Mutating a minibinder against the exodeoxyribonuclease VII small subunit

The starting design was an 87-residue helical minibinder, and the model could not place it on its target with any confidence. That target was the small subunit of exodeoxyribonuclease VII from Schleiferiaceae, possibly just one domain of it.

Target sequence: MENTQKQTTFSEAMDQLHDIASQLEKDDIDPDQLVELVRQAETLIKFCRDKLSETEVTVQDILNRLQEAENEGQEITTNDIP

Starting binder: DEEEEEIEEIMKKIAEKIKRAAEVPEKYKMIEKLLSEIKEAVKSGDGDTKGISKKLRKLIRGLKFLQGYIDDISDKVKLAKKIKESQ

Predicted complex (target, then binder):
């Protein structure tokens, strides 16, 4: 039970989403269980999206800094072209 | 400069992948649409849980695609940074 509230990895969230999809395929799901499973899925999907966005921001930040270093090291030929 | 040329080549490959990243916003949009459809299906109350499961599995595949795409770019960026720092 020690890891249920932290959702420590993207892979664990994906495994849980697969479990939810499997549970939804059962024939004996009552409506209250259906709503709860979808709520859990929404939370996990949001977590996954947030993790992807965090990584994307980090990658973009590094690329921006590398591009700025490249620009400082380049002579700008646009100065020859008004 | 052989190290600077190697980094520049990696950065060009990353830039090419990022320019093709127009698919990334479309994949995020597809995921949001599928989530909306899942929530609508639950609200309708028809109990089509197999249909909902099918949409959820498609959404999961979209998430996995995005993870692989971003991880691949992140790995290349990290490699370029490591080479630069090891000069």

All structures and binding outcomes here were computed, and none was measured. Each variant was built from and compared with the template, meaning the best design up to that point. Mutations always refer to the binder.

Variant 1. Lys39Tyr in helix 1 and Ile60Tyr in helix 2 were together predicted to weaken binding. They replaced a flexible cation and a branched aliphatic side chain with aromatic rings. Neither design had a dependable placement on the target, so contacts could not explain the decline.

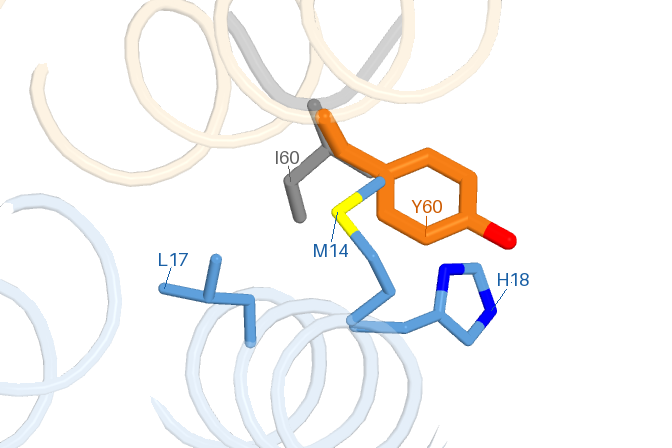
Ile60Tyr with target Met14, Leu17 and His18, showing the old side chain in gray, the new one in orange and the target residues in blue. The close-ups each come from a single predicted structure, whose polar contacts are dashed; the text follows the consensus of the predictions, so the two can differ.

Variant 2. Leu35Ala in helix 1 with Leu63Glu in helix 2 was computed to be unfavorable. Each helix gave up a leucine, one for a methyl group and the other for an acid. Losing hydrophobic surface may have mattered, but the binding arrangement remained uncertain.

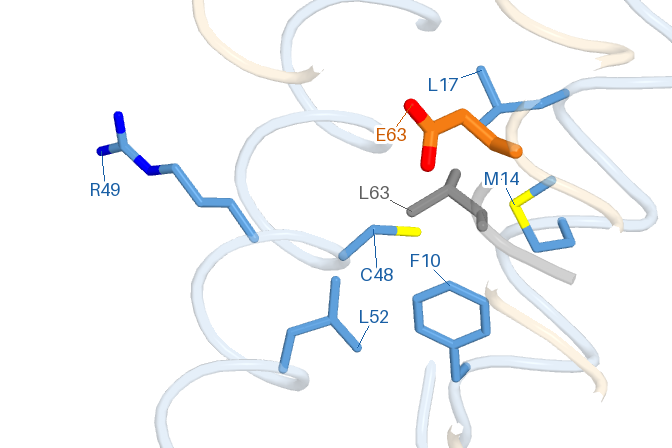
Leu63Glu with target Phe10, Met14, Leu17, Cys48, Arg49 and Leu52.

Variant 3. With Ile52Thr and Arg57Lys, both in helix 2, predicted affinity was lower. The first made a hydrophobic position smaller and more polar, while the second kept a positive charge. There was still no reliable complex to interpret, and the starting design remained the template.

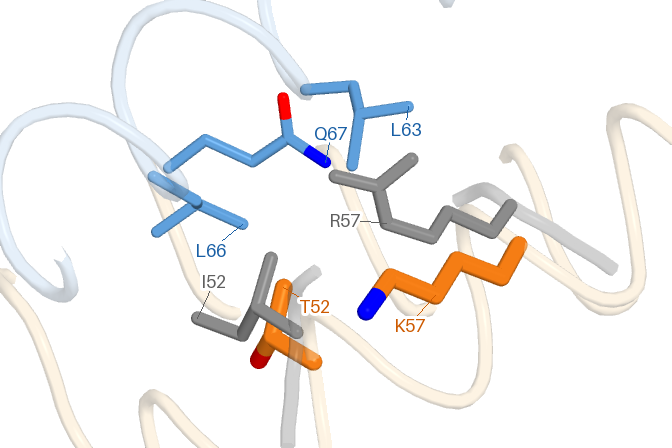
Arg57Lys and Ile52Thr with target Leu63, Leu66 and Gln67, the old binder overlaid on the new pose.

Variant 4. Gln67His, in helix 2, was predicted to strengthen binding greatly. The binder now took up a defined position, with His67 against target Phe10 and Leu52. A flat imidazole ring plausibly suited these aromatic and aliphatic neighbors better than a flexible, polar amide. This variant became the template.

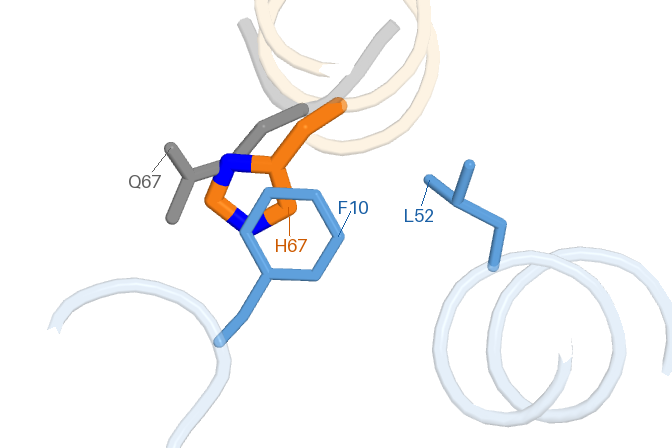
Gln67His with target Phe10 and Leu52.

Variant 5. Ile60Leu, in helix 2, made the design far less likely to bind, by the model. Ile60 had rested against target Met14, Leu17 and His18. The variant docked differently, putting Leu60 beside target Glu56 and Val59 instead. Because the two side chains are isomers, the result suggested that the original site depended on isoleucine's branching as well as its hydrophobicity.

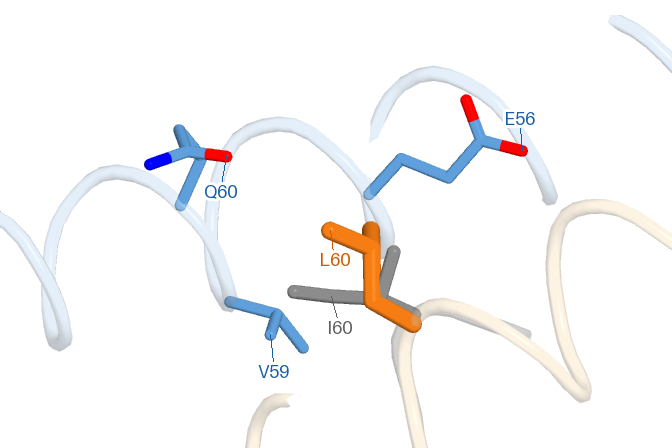
Ile60Leu with target Glu56, Val59 and Gln60, the old binder overlaid on the new pose.

Variant 6. Ile70Val, in helix 2, left predicted binding essentially unchanged. Valine reached target Leu52, Thr55 and Glu56, just as isoleucine had, so the extra carbon of isoleucine appeared to add little. The template kept Ile70.

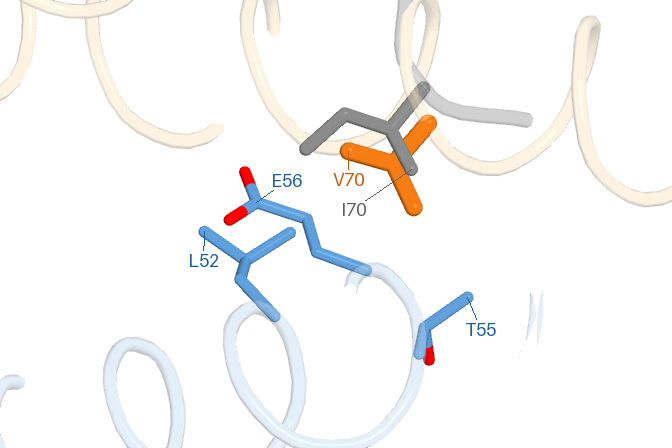
Ile70Val with target Leu52, Thr55 and Glu56.

Variant 7. Tyr28Lys in helix 1 with Val77Ala in helix 2 was computed to be favorable. Tyr28 had lain against target Leu52 and hydrogen-bonded to target Glu56, whereas Lys28 formed a salt bridge with that glutamate. Val77 had touched target Ile62 and Leu63, and the smaller alanine kept only Ile62. The new charge pair may have outweighed the lost packing, although neither mutation was tried alone. Both entered the template.

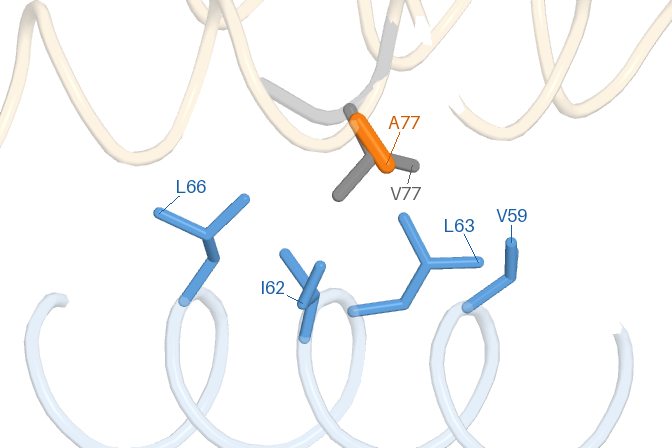
Val77Ala with target Val59, Ile62, Leu63 and Leu66.

Variant 8. Thr49Gly, in helix 2, made no real difference to predicted affinity. Thr49 had hydrogen-bonded to the backbone of target Leu24 and touched target Ile29 and Leu34. Glycine only grazed target Leu24, Glu25 and Leu34, and binder Ser53 also lost its packing against target Leu24. These contacts seemed dispensable, but the template was left as it was.

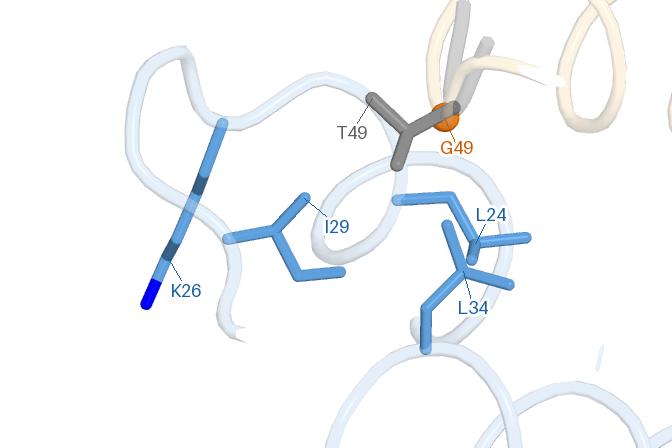
Thr49Gly with target Leu24, Lys26, Ile29 and Leu34.

Variant 9. Leu66Lys and Ile70Leu, both in helix 2, were predicted to weaken binding sharply. Leu66 had packed against target Leu52, and Ile70 against target Leu52, Thr55 and Glu56. The variant could no longer be placed reliably. A charge introduced beside the target's leucine seemed the likelier cause, since the other mutation preserved hydrophobic character, but this variant could not separate them.

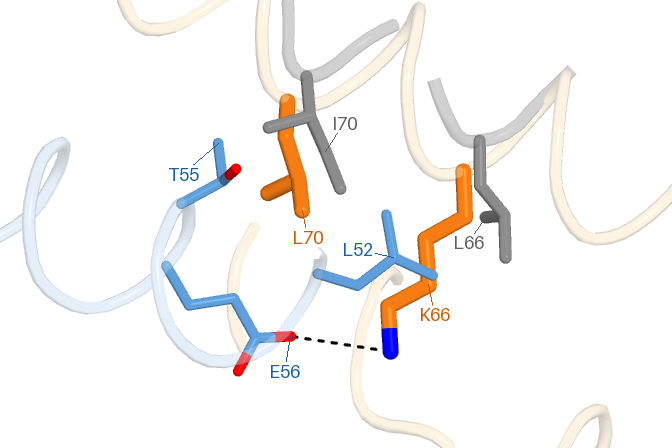
Ile70Leu and Leu66Lys with target Leu52, Thr55 and Glu56.

Variant 10. With Leu63Lys alone, in helix 2, predicted binding was much weaker. Leu63 had sat against the nonpolar side chains of target Met14 and Cys48, and with lysine the model found no trustworthy arrangement. Burying a charge there was probably costly, which would also fit the decline with Leu63Glu in variant 2.

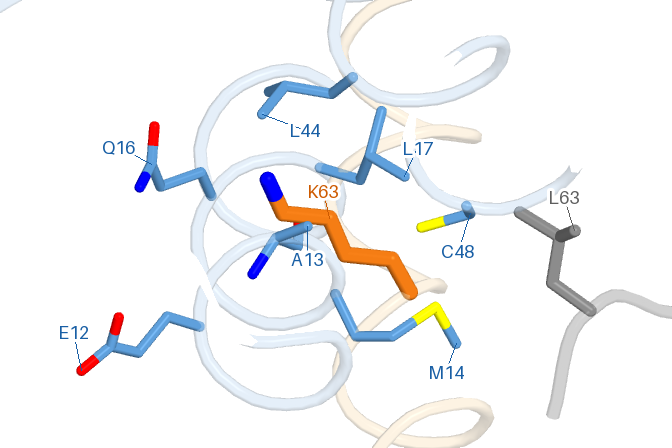
Leu63Lys with target Glu12, Ala13, Met14, Gln16, Leu17, Leu44 and Cys48, the variant overlaid on the earlier design's pose.

Variant 11. Ile38Pro in helix 1 with Ile70Asn in helix 2 was computed to be highly unfavorable. Ile38 had contacted target Val38, and Ile70 had covered target Leu52, Thr55 and Glu56. The complex became uncertain once more. Proline lacks the backbone hydrogen-bond donor that a helix needs, and asparagine is a poor substitute in hydrophobic packing, so either could have been responsible.

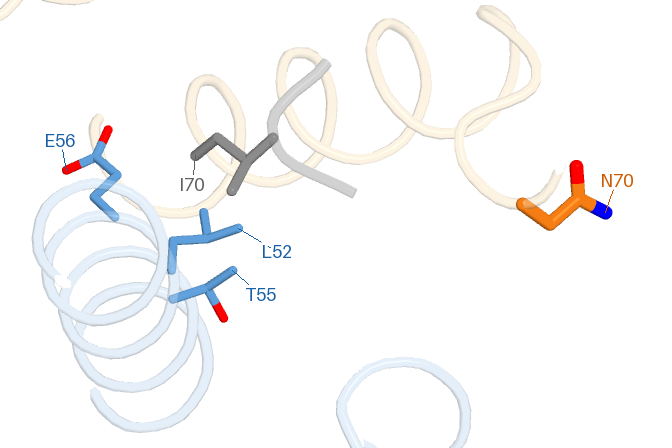
Ile70Asn with target Leu52, Thr55 and Glu56, the variant overlaid on the earlier design's pose.

Variant 12. Glu5Ile and Lys39Phe, both in helix 1, gave much lower predicted affinity. Position 5 had no consistent target contact before or after. Lys39 had packed against target Glu42 and formed a salt bridge with it; phenylalanine touched target Val38 and Glu42 but could not pair with the charge. Binder Met11 and Ile14 also lost target Leu63, binder Leu35 lost target Glu42, and binder Lys81 came close to the like-charged target Arg65. The missing salt bridge was a plausible contributor, though the disturbance spread well beyond it.

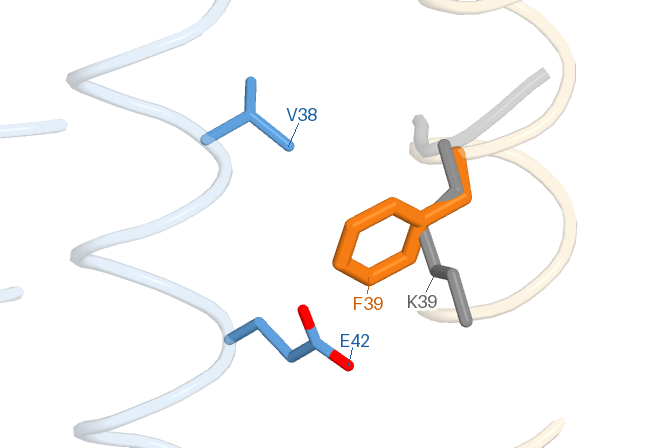
Lys39Phe with target Val38 and Glu42.

Variant 13. Thr49Gly combined with Ile70Leu, both in helix 2, left the design about as likely to bind, by the model. Glycine again gave up the threonine's hydrogen bond and most of its packing. Leu70 kept target Leu52 and Glu56 but not Thr55, while binder Ile18 gained contact with target Leu63. The tolerance for Leu70 pointed to Leu66Lys as the main problem in variant 9. The template did not change.

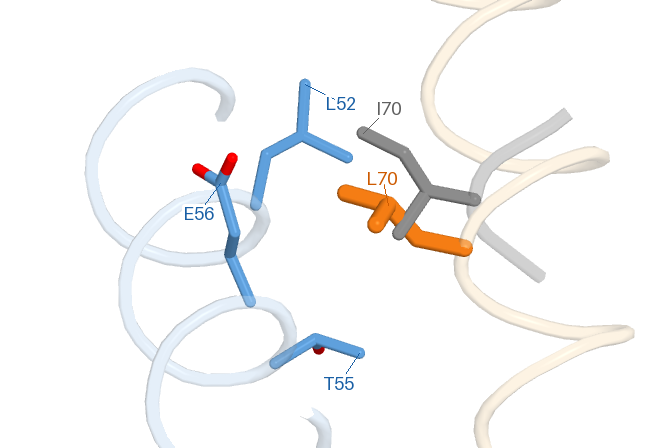
Ile70Leu with target Leu52, Thr55 and Glu56.

Variant 14. Lys81Glu and Lys84Arg, toward the end of helix 2, were predicted to strengthen binding. Glu81 kept the lysine's contact with target Ile62 and added a salt bridge to target Arg65. Arg84 kept target Leu66 and also reached Ala69, while binder Ile70 slipped off target Leu52. Offering an acid to the target's arginine was an appealing explanation, but the broader contact of Arg84 could also have helped. Both mutations were carried into the template.

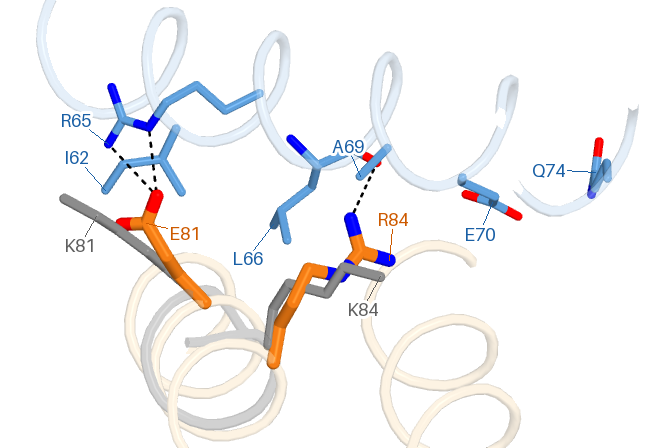
Lys84Arg and Lys81Glu with target Ile62, Arg65, Leu66, Ala69, Glu70 and Gln74.

Variant 15. For Val42Ile in helix 1 with Ala77Asp in helix 2, predicted binding was far weaker. Val42 had nestled among target Leu34, Val35 and Val38, but the larger isoleucine touched only Val38. Asp77 stayed against target Ile62, putting a charge where alanine had offered a methyl group. Binder Met11 lost target Leu63 and Leu66. Binder Ile70 regained target Leu52, and binder Glu8 moved away from the like-charged target Glu70, but these changes apparently did not offset the poorer hydrophobic fit.

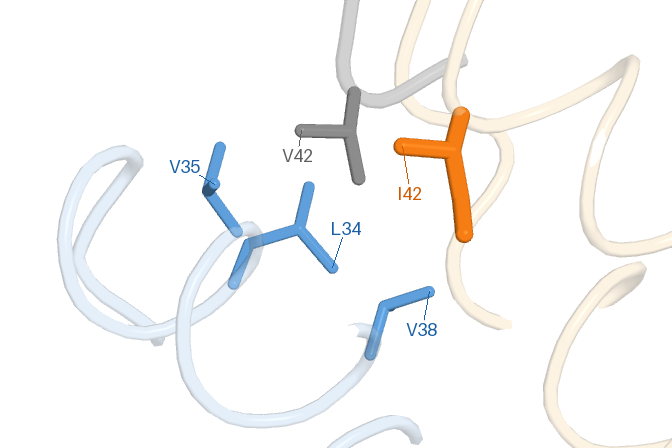
Val42Ile with target Leu34, Val35 and Val38.

Variant 16. Leu35Phe in helix 1 and Arg57Tyr in helix 2 lowered predicted affinity. Phe35 touched target Glu42 and Ile45, as leucine had. Arg57 had packed on target Ala21, hydrogen-bonded to Ser22 and formed a salt bridge with Glu25. Tyr57 lay against target His18, Ala21 and Glu25, with a hydrogen bond to Glu25 replacing the charge pair. Binder Lys39 lost its salt bridge to target Glu42, and binder Ser53 its hydrogen bond to target Glu25, although binder Ile70 recovered target Leu52. The added aromatic surface seemed a poor trade for these polar interactions.

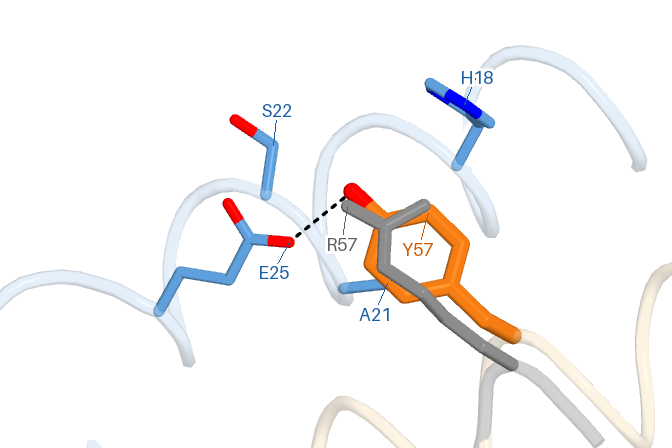
Arg57Tyr with target His18, Ala21, Ser22 and Glu25.

Variant 17. Lys28Thr in helix 1 with Glu81Val in helix 2 was computed to be strongly unfavorable. Thr28 lost the salt bridge to target Glu56 and only brushed target Arg49. Val81 touched target Leu66 in place of Ile62 and could not pair with target Arg65. Binder Lys50 lost its packing on target Glu25, while binder Ile70 again met target Leu52. The result supported the value of the charge pairs introduced in variants 7 and 14, without showing which mattered more.

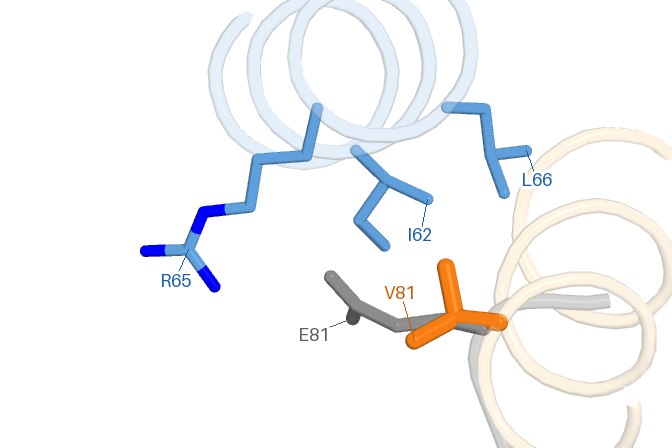
Glu81Val with target Ile62, Arg65 and Leu66.

Variant 18. With Thr49Trp and Ala77Gly, both in helix 2, the design was much less likely to bind, by the model. Trp49 lay against target Leu34 and Val38, giving up target Ile29 and the hydrogen bond to target Leu24. Gly77 only skimmed target Ile62 and Leu66. Binder Ile73 gained target Val59 and Leu63, binder Glu81 gained target Leu66, and binder Glu8 left target Glu70, but binder Met11 lost target Leu63 and binder Leu35 lost target Glu42. Since glycine had been tolerated at position 49, the ring's bulk or a helix loosened by Gly77 seemed likelier causes than the lost hydrogen bond.

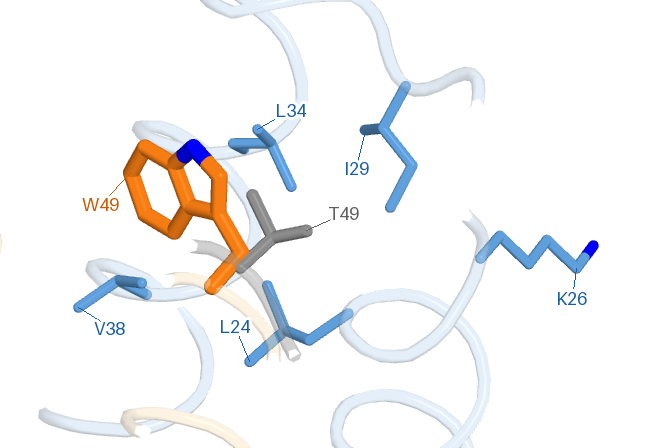
Thr49Trp with target Leu24, Lys26, Ile29, Leu34 and Val38.

The best design overall was variant 14, carrying Tyr28Lys, Gln67His, Val77Ala, Lys81Glu and Lys84Arg. Its interface was modelled with confidence, and its predicted binding was far stronger than that of the starting design.

Final binder: DEEEEEIEEIMKKIAEKIKRAAEVPEKKKMIEKLLSEIKEAVKSGDGDTKGISKKLRKLIRGLKFLHGYIDDISDKAKLAEKIRESQ

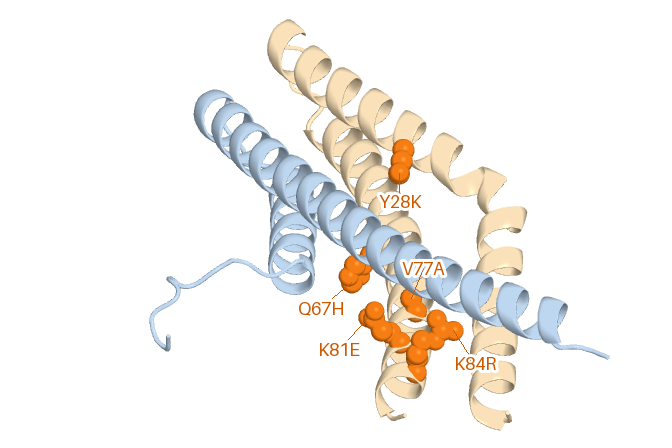
The whole final complex, with the target in pale blue, the binder in pale orange and the side chains that differ from the start as orange spheres.

For this target, the predictions favored a closely fitted, largely hydrophobic core on binder helix 2. The clearest evidence came from single mutations, which supported His67 against target Phe10 and Leu52, Ile60 against target Met14, Leu17 and His18, and Leu63 against target Met14 and Cys48. Paired mutations suggested keeping Leu66 on target Leu52, Val42 among target Leu34, Val35 and Val38, and a small nonpolar Ala77 on target Ile62. Position 70 accepted isoleucine, valine or leucine, and position 49 accepted threonine or glycine.

Around that core, the predictions favored complementary charges: binder Lys28 for target Glu56, binder Lys39 for target Glu42, binder Arg57 for target Glu25 and binder Glu81 for target Arg65. Binder Arg84 lay against target Leu66 and Ala69. None of these was tested alone. The changes to avoid, by the model, were leucine at position 60 and lysine at position 63 and, less certainly, charges at positions 66 and 77, extra bulk at 42 and 49, proline or glycine in the helices at 38 and 77 respectively, and neutral replacements for the salt-bridging residues.